Designing a Helical Minibinder Against a Flavobacterial Porin

The chemical problem at this site is to satisfy oily and charged groups that lie side by side, mostly on loops. The target is a porin family protein from Flavobacteriaceae, possibly just one domain of it. Its surface mixes leucine, isoleucine and tyrosine with acidic side chains and exposed backbone, and a binder must bury the nonpolar groups without leaving the polar ones unpartnered. Every structure and binding effect described here is computed, and none is measured.

The target sequence is: MELTGKIGKSSFRYYVSGHPSSSLNSINFGINGDYYLNKTWSIQTGLLYQKMGGTTYNSEFKIDYVNIPFNMNWHFGKTKKWNLNFGIIQSFRTNNSMAQNILGATIKNTQTAINLGLGYRIKINNTIGILLDYQFLSGMNNVDKDEIYSIKNKGGNINLGTIIKI

The starting binder, a minibinder of 63 residues, is: DHFIVHRIRRLAYIAFPNEGRRNFFLDYLEKAEEKGDRKILERMLRYVREQAKAQAAKEAAHN

Structure prediction before any mutation:
Amino acid sequence: MELTGKIGKSSFRYYVSGHPSSSLNSINFGINGDYYLNKTWSIQTGLLYQKMGGTTYNSEFKIDYVNIPFNMNWHFGKTKKWNLNFGIIQSFRTNNSMAQNILGATIKNTQTAINLGLGYRIKINNTIGILLDYQFLSGMNNVDKDEIYSIKNKGGNINLGTIIKI
Amino acid sequence: DHFIVHRIRRLAYIAFPNEGRRNFFLDYLEKAEEKGDRKILERMLRYVREQAKAQAAKEAAHN
Repeated sequence: MELTGKIGKSSFRYYVSGHPSSSLNSINFGINGDYYLNKTWSIQTGLLYQKMGGTTYNSEFKIDYVNIPFNMNWHFGKTKKWNLNFGIIQSFRTNNSMAQNILGATIKNTQTAINLGLGYRIKINNTIGILLDYQFLSGMNNVDKDEIYSIKNKGGNINLGTIIKI
Repeated sequence: DHFIVHRIRRLAYIAFPNEGRRNFFLDYLEKAEEKGDRKILERMLRYVREQAKAQAAKEAAHN
């Protein structure tokens, strides 16, 4: 079993009926846990803080989420240093910033997203490693509570992490 | 109600000096009006009032 603390940069956009905003750049951070089924496959979950949304007309539209991923994680390569993780992310909104909404929309408390990530692991010793990864996230549901528009988040993270084997 | 929509529309010109942002908001307002849910319109009125107040304060500070 492994715990990974990670932090990185995020770039997200919101899409209104398929039309993108400009990007919102932010910081994400959190902890993942990997439970190995064998040397090749692990189940991954965690608790991560993630801003999503976008920017339009000099106005930021921010949605602050706590993310819980439910991923399969495929470890590959000769030394199993590469990984490809994929699954779903359940997001829970933590902010209540209607004043930041350019549409006057009320935002749903939850979001479900699909996740695809590619990571590279550097072994330091038998207990500690370093992770560099890229995660792509795509929201599946409309976050406009009143369903006036279709609003969805899409974006990615680049993260650096410390892996601790337990 | 026609009066609440009219008031929201007038306040949008104060709240959103940027034409693009204002037109985007006004399109959302038009679609919300078509739904006919007064609770949505009342919420939008509160939102645009706060934005108009913030914009007016920003402009006063700049003068």

The binder meets the target through its second and third helices. Each design is built from, and compared with, the current lead, which at first is this starting sequence.

We begin in helix 2 with tyrosine 28 to lysine, and predicted binding affinity turns out lower. The binder's Tyr28 rests against the target's Leu103, Ala105, Ile148 and Tyr149. It also makes a hydrogen bond to Asp144 and a backbone hydrogen bond with Tyr149. With lysine, the binder has no reliable placement, so there are no new contacts to read. Lysine could in principle pair with an aspartate, but its thin, flexible chain probably cannot replace a broad ring among nonpolar neighbours.

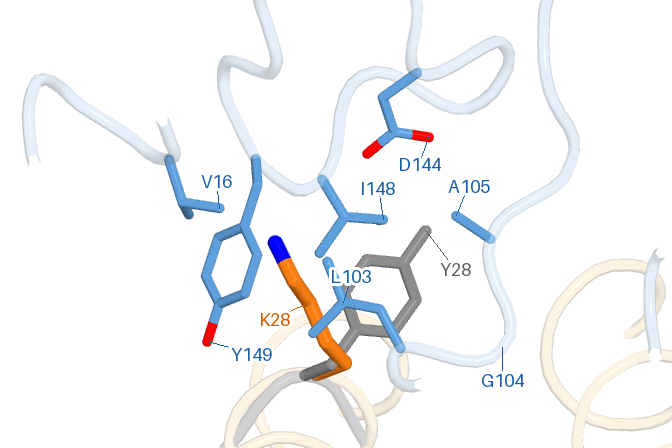
Tyrosine 28 to lysine is overlaid on the earlier pose near target Leu103, Asp144, Ile148 and Tyr149, with the old side chain gray, the new one orange and the target's residues blue. In every panel, a dashed line is a polar contact in that particular model; only those that persist from model to model count as bonds in the text.

The tyrosine 47 to isoleucine variant looks, in the prediction, like a worse binder than the current lead. In helix 3, the binder's Tyr47 lies against the target's Asn101 and Gly104 and hydrogen-bonds to the backbone of Asn101. The variant's position is uncertain. Isoleucine is shorter and has no polar group, so it likely gives up both the reach to this loop and the bond.

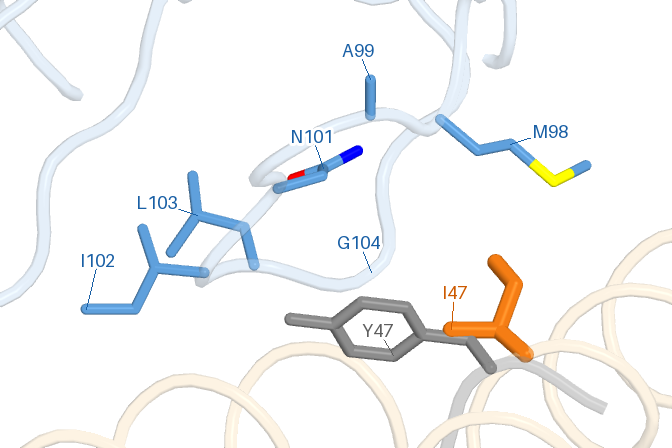
Tyrosine 47 to isoleucine is shown with target Met98, Asn101, Leu103 and Gly104.

In the arginine 43 to leucine variant, the binder's modelled hold on the target is weaker. Arg43, in the binder's helix 3, does three jobs: it touches the target's Met98, hydrogen-bonds to Thr106 and forms a salt bridge with Asp146. No dependable arrangement emerges with leucine, which might suit the methionine but can supply neither polar interaction.

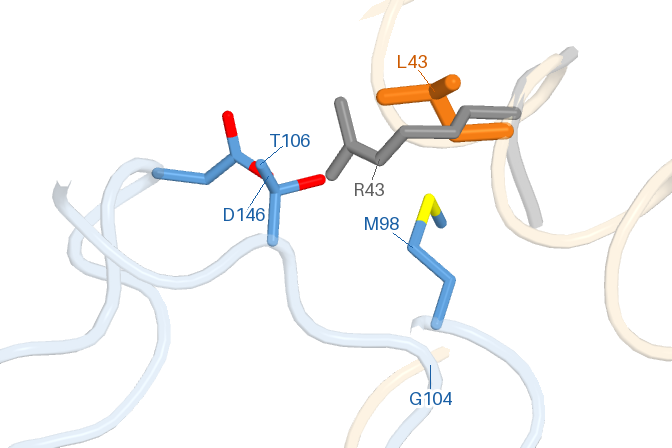
Arginine 43 to leucine is overlaid on the earlier pose beside target Met98, Thr106 and Asp146.

Introduced into this binder, isoleucine 40 to leucine is a predicted setback for binding. The binder's Ile40, in helix 3, nestles against the target's Asp146 and Ile148, while the leucine variant cannot be placed with confidence. These side chains are isomers, so any difference is probably one of shape: isoleucine branches at the beta carbon, and leucine one carbon farther out.

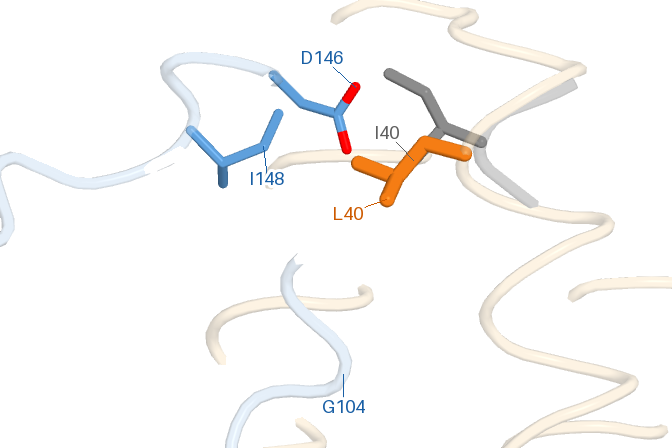
Isoleucine 40 to leucine is overlaid on the earlier pose beside target Asp146 and Ile148.

Computed affinity following arginine 43 to serine turns out lower, and the binding geometry is left in doubt. Serine can make hydrogen bonds, but it is uncharged and very short. It presumably cannot span the distance that arginine covers to the target's Thr106 and Asp146.

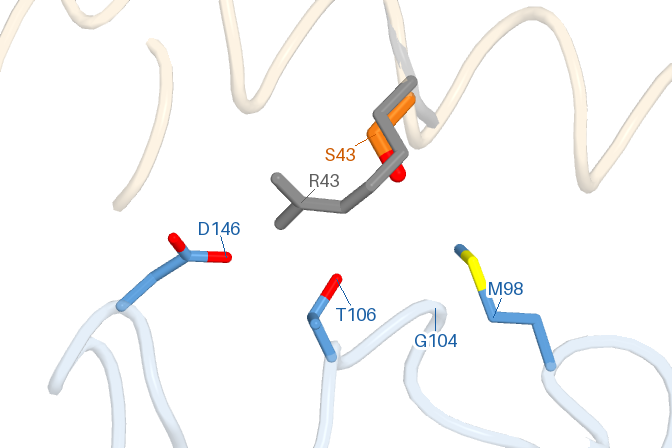
Arginine 43 to serine is set on the earlier pose with target Met98, Thr106 and Asp146.

The isoleucine 40 to histidine variant looks like a worse binder than the current lead in the model, which gives it no settled position. A flat, polar ring replaces the compact hydrocarbon that meets the target's Asp146 and Ile148. Taken with the leucine result, this suggests that isoleucine's particular shape matters here.

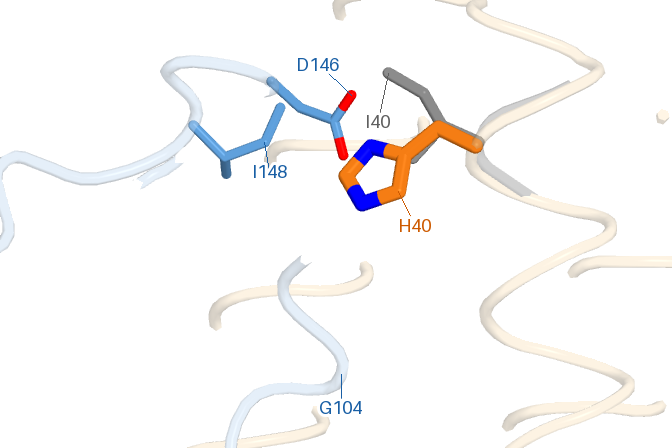
Isoleucine 40 to histidine is set on the earlier pose with target Asp146 and Ile148.

In the arginine 43 to asparagine variant, the expected hold on the target is weaker. Its contacts cannot be read reliably. An amide offers hydrogen-bond donors, as arginine does, but this one sits on a short stalk and brings no charge to the target's Asp146.

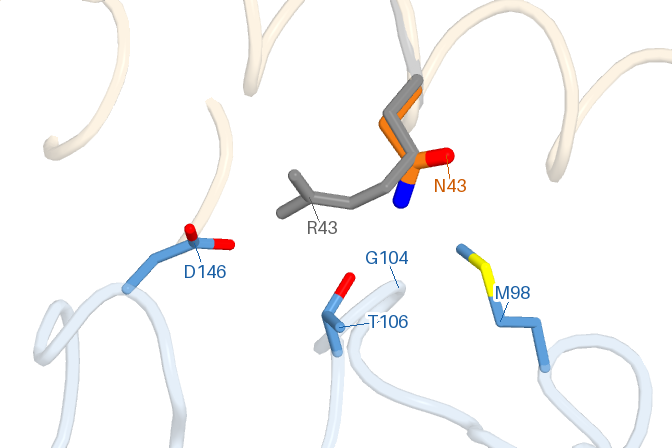
Arginine 43 to asparagine appears on the earlier pose near target Met98, Thr106 and Asp146.

Arginine 43 to glutamine is a setback for computed binding, again without a trustworthy complex. Glutamine carries the same amide one carbon farther toward the target's Thr106 and Asp146. That extra reach is apparently not enough, which points to arginine's charge, its full length, or both.

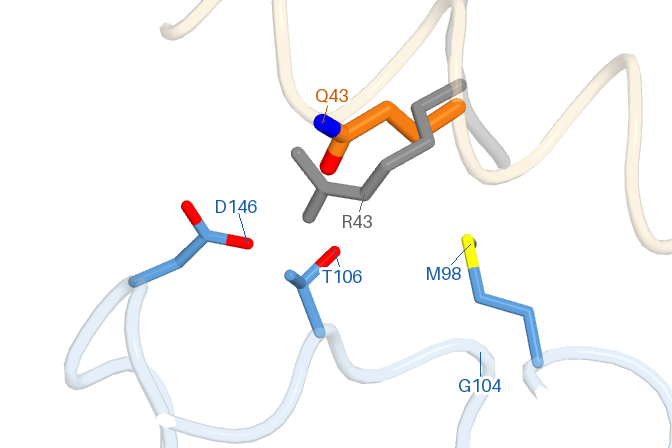
Arginine 43 to glutamine is superimposed on the earlier pose near target Met98, Thr106 and Asp146.

Predicted affinity following arginine 43 to tyrosine turns out lower. Tyrosine is long and ends in a hydrogen-bonding group, yet the binder finds no definite seat. A rigid, neutral ring seems a poor substitute for a flexible, charged chain that serves the target's Met98, Thr106 and Asp146 at once.

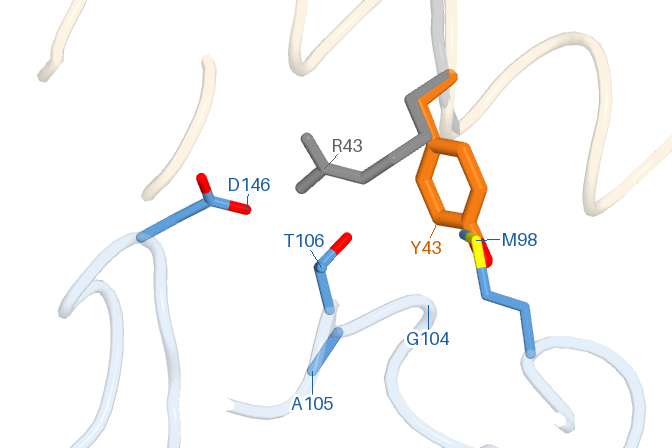
Arginine 43 to tyrosine is overlaid on the earlier pose among target Met98, Ala105, Thr106 and Asp146.

The arginine 43 to isoleucine variant looks like a worse binder than the current lead, by prediction, and its placement is unresolved. Like leucine, isoleucine offers only hydrocarbon to the target's Thr106 and Asp146. Every replacement so far removes the positive charge, making the lost salt bridge a plausible common cause.

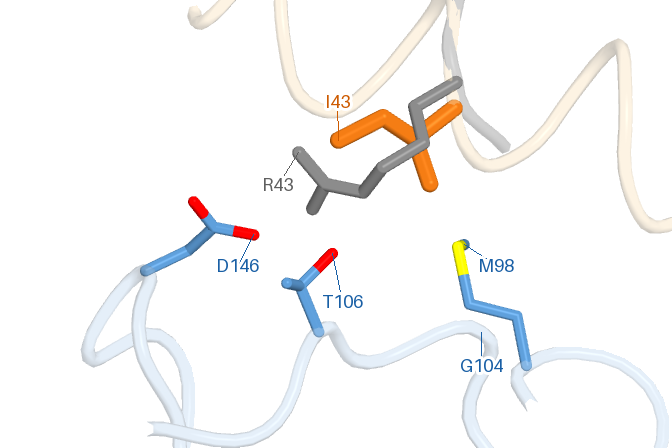
Arginine 43 to isoleucine is drawn on the earlier pose with target Met98, Thr106 and Asp146.

In the tyrosine 28 to serine variant, the predicted hold on the target is weaker, with no firm binding position. Serine keeps a hydroxyl but discards the ring. That likely leaves a gap beside the target's Leu103, Ala105, Ile148 and Tyr149, and puts the hydroxyl too far from Asp144.

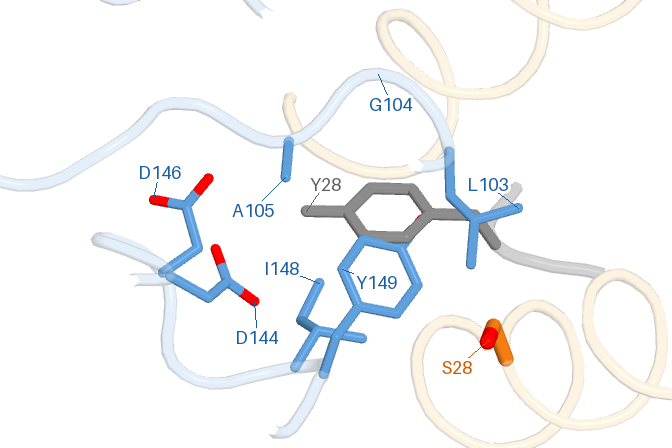
Tyrosine 28 to serine is shown among target Leu103, Ala105, Asp144, Ile148 and Tyr149.

Introduced into this binder, tyrosine 28 to histidine is a modelled setback for binding. The resulting complex is too uncertain to interpret. Histidine is aromatic, but smaller and more polar than tyrosine. Together with lysine and serine, it suggests that this pocket favors a large ring that can also reach the target's Asp144.

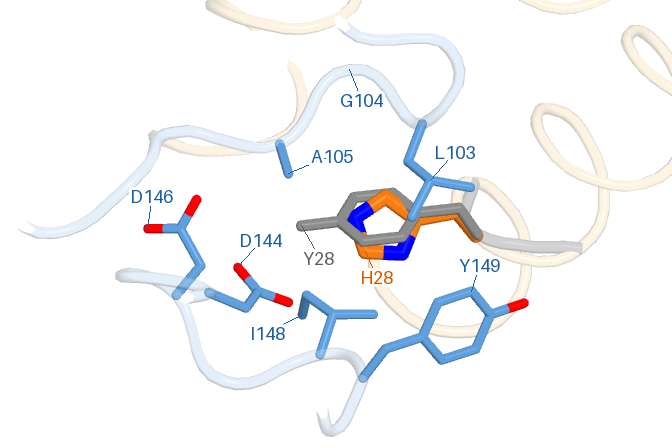
Tyrosine 28 to histidine is overlaid on the earlier pose among target Leu103, Asp144, Ile148 and Tyr149.

Predicted affinity following lysine 39 to serine turns out higher. Neither side chain at this helix 3 position makes lasting contact with the target, and the differences appear elsewhere. The binder's Arg21 now touches the target's Phe61, binder Phe24 meets target Tyr149, and binder Tyr28 lies against target Asp144. Two hydrogen bonds disappear, from binder Arg21 to target Ser59 and from binder Tyr47 to the backbone of target Asn101. The binder may be settling a little differently, though the contacts do not show why. This design becomes the current lead, and Ser39 is carried forward.

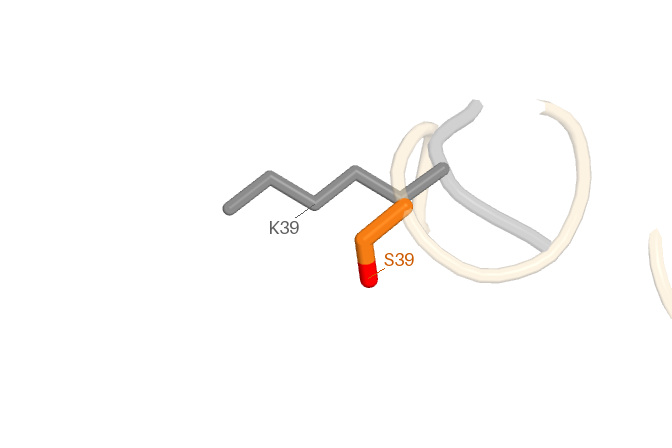
Lysine 39 to serine is shown, with no target residue near enough to draw.

The arginine 21 to tryptophan variant looks, as computed, like a far worse binder than the current lead. The binder's Arg21, in helix 2, lies against the target's Tyr57 and Phe61. Tryptophan might seem a natural partner for two aromatic rings, but the variant has no credible placement. Arginine can bend to fit and can lay its charged end against a ring face, whereas the bulky, rigid indole may not be accommodated.

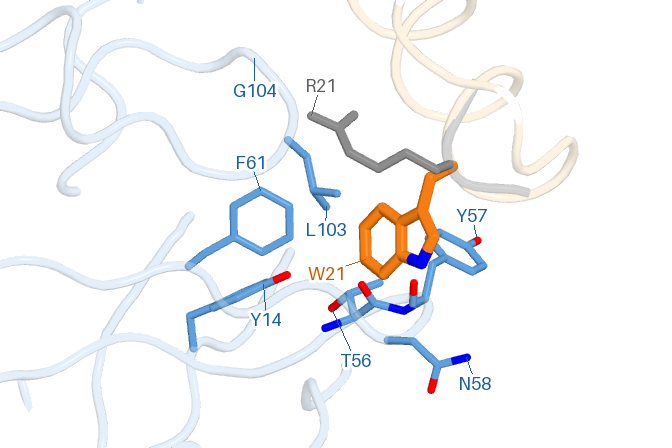
Arginine 21 to tryptophan is overlaid on the earlier pose near target Tyr57, Phe61 and Leu103.

With arginine 43 to isoleucine, now made alongside Ser39, the binder's predicted hold on the target is far weaker. In the current lead, binder Arg43 forms its salt bridge with target Asp146 but also sits near the like charge of target Lys145. Isoleucine would remove both the attraction and the repulsion, and it yields no clear binding mode. The salt bridge appears to be worth more than the repulsion costs.

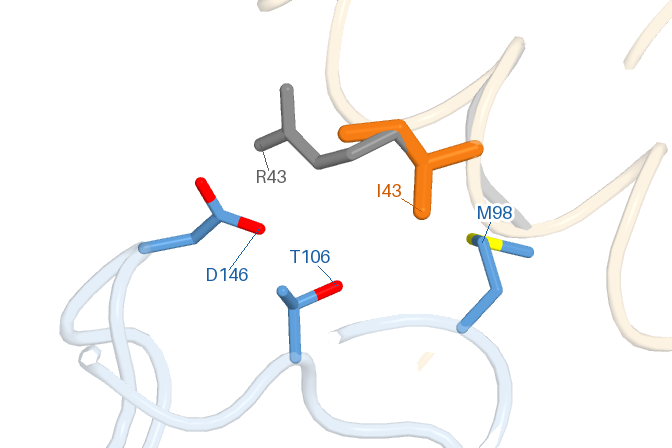
Arginine 43 to isoleucine is superimposed on the earlier pose beside target Met98, Thr106 and Asp146.

Introduced into this binder, alanine 56 to leucine is a predicted improvement for binding. This position in helix 3 has no consistent target contact with either residue. Elsewhere, the binder's Arg21 and Phe24 both gain contact with the target's Ile102, and binder Phe25 shifts from target Gly104 to Leu103. Binder Arg21 leaves target Phe61, and binder Arg43 is no longer close to target Lys145. More nonpolar contact and less repulsion could account for the gain, although how leucine brings them about is unclear. The current lead now carries Ser39 and Leu56.

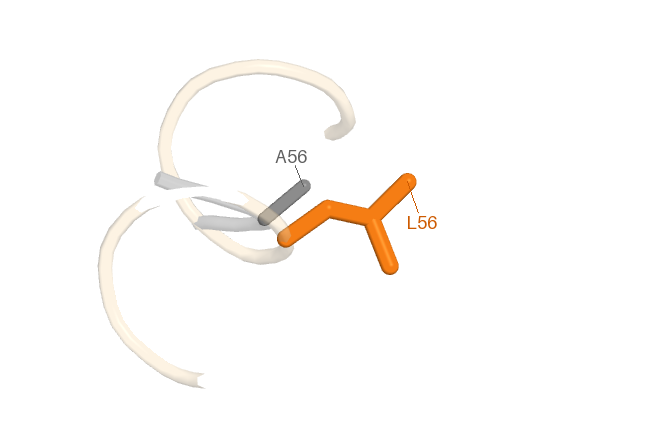
Alanine 56 to leucine is shown, with no target residue in range.

Modelled affinity following glutamate 34 to lysine turns out lower. This mutation reverses a charge in helix 2, at a position that engages the target neither before nor after. The binder's Arg21 trades the target's Ile102 for Leu103, binder Phe24 trades target Tyr57 and Ile102 for Val16, and binder Phe25 picks up target Gly104. Losing the Ile102 contacts may be the cost, but the link to the charge reversal is unexplained. Glu34 stays.

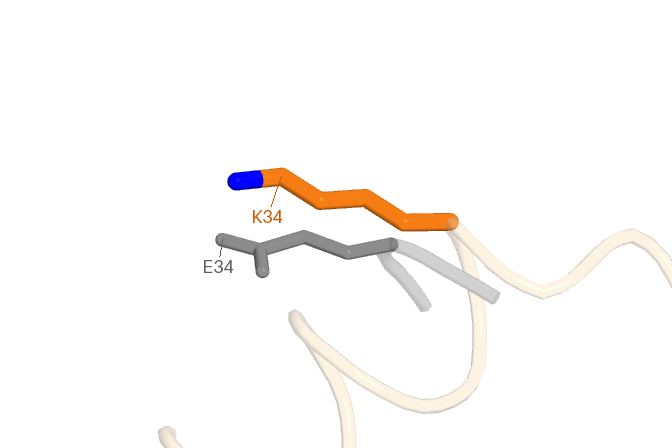
Glutamate 34 to lysine is shown, with no target residue close enough to include.

The phenylalanine 3 to histidine variant looks like a better binder than the current lead in the prediction. The position is in helix 1, and neither ring makes steady contact with the target. The binder's Phe24 gains the target's Thr56, and binder Lys35 moves its hydrogen bond from the backbone of target Asp146 to that of Glu147. These small shifts offer no clear explanation. His3 joins Ser39 and Leu56 in the current lead.

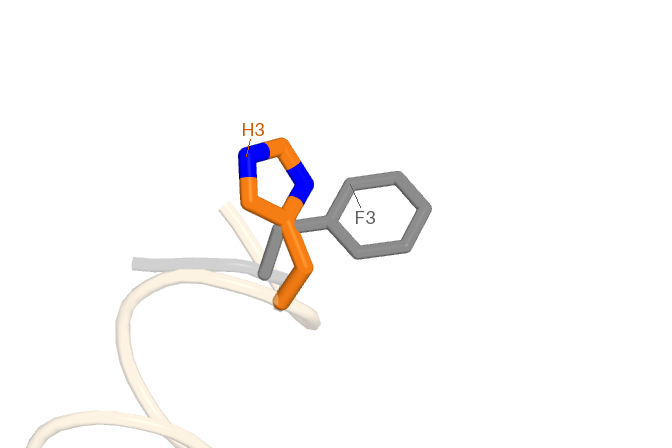
Phenylalanine 3 to histidine is shown, with no target residue nearby to draw.

In the alanine 32 to threonine variant, the expected hold on the target is far weaker. The binder's Ala32, in helix 2, sits against the target's Ile148, and with threonine no convincing complex forms. A branched, partly polar side chain probably crowds a spot that fits a methyl group. Threonine is also less favorable in a helix than alanine.

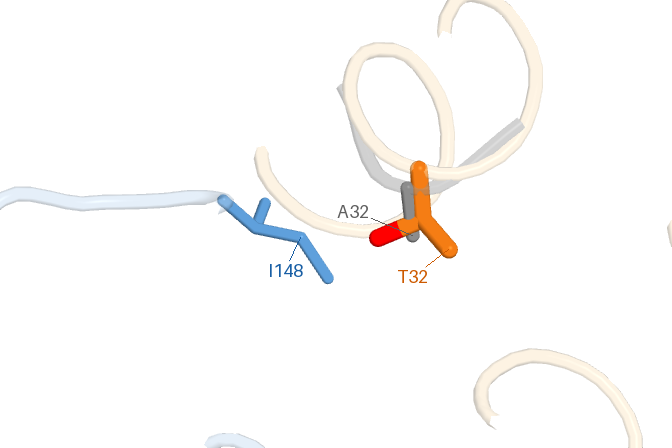
Alanine 32 to threonine is overlaid on the earlier pose beside target Ile148.

The best design overall therefore carries phenylalanine 3 to histidine, lysine 39 to serine and alanine 56 to leucine. It is predicted to bind far better than the start, with a confidently modelled interface.

Its sequence is: DHHIVHRIRRLAYIAFPNEGRRNFFLDYLEKAEEKGDRSILERMLRYVREQAKAQLAKEAAHN

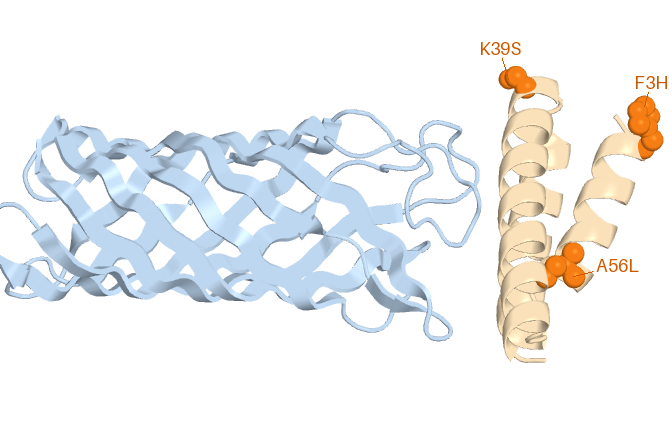
The whole final complex is shown with the target pale blue, the binder pale orange and the side chains that differ from the start as orange spheres.

For this target, the predictions favor a large ring with a polar tip at binder position 28, where tyrosine covers the target's Leu103, Ala105, Ile148 and Tyr149 and bonds to Asp144. They favor a long, positive arginine at 43 for the target's Thr106 and Asp146, and tyrosine at 47 for the backbone of target Asn101 and Ile102. Position 21 prefers flexible arginine to tryptophan beside target Tyr57. Close fits appear to call for isoleucine at 40, against target Asp146, and a small alanine at 32, against target Ile148.

The binder's Phe24 and Phe25 add nonpolar contact with target Leu103, its Asp27 and Lys31 meet target Tyr149, and its Lys35 bonds to the backbone of target Glu147, though none of these is tested by mutation. The predictions argue against shrinking the two tyrosines, neutralizing Arg43, reshaping Ile40, enlarging Ala32 or reversing the charge of Glu34. They favor keeping the contact residues intact and exploring positions outside the interface, where all the computed gains arise.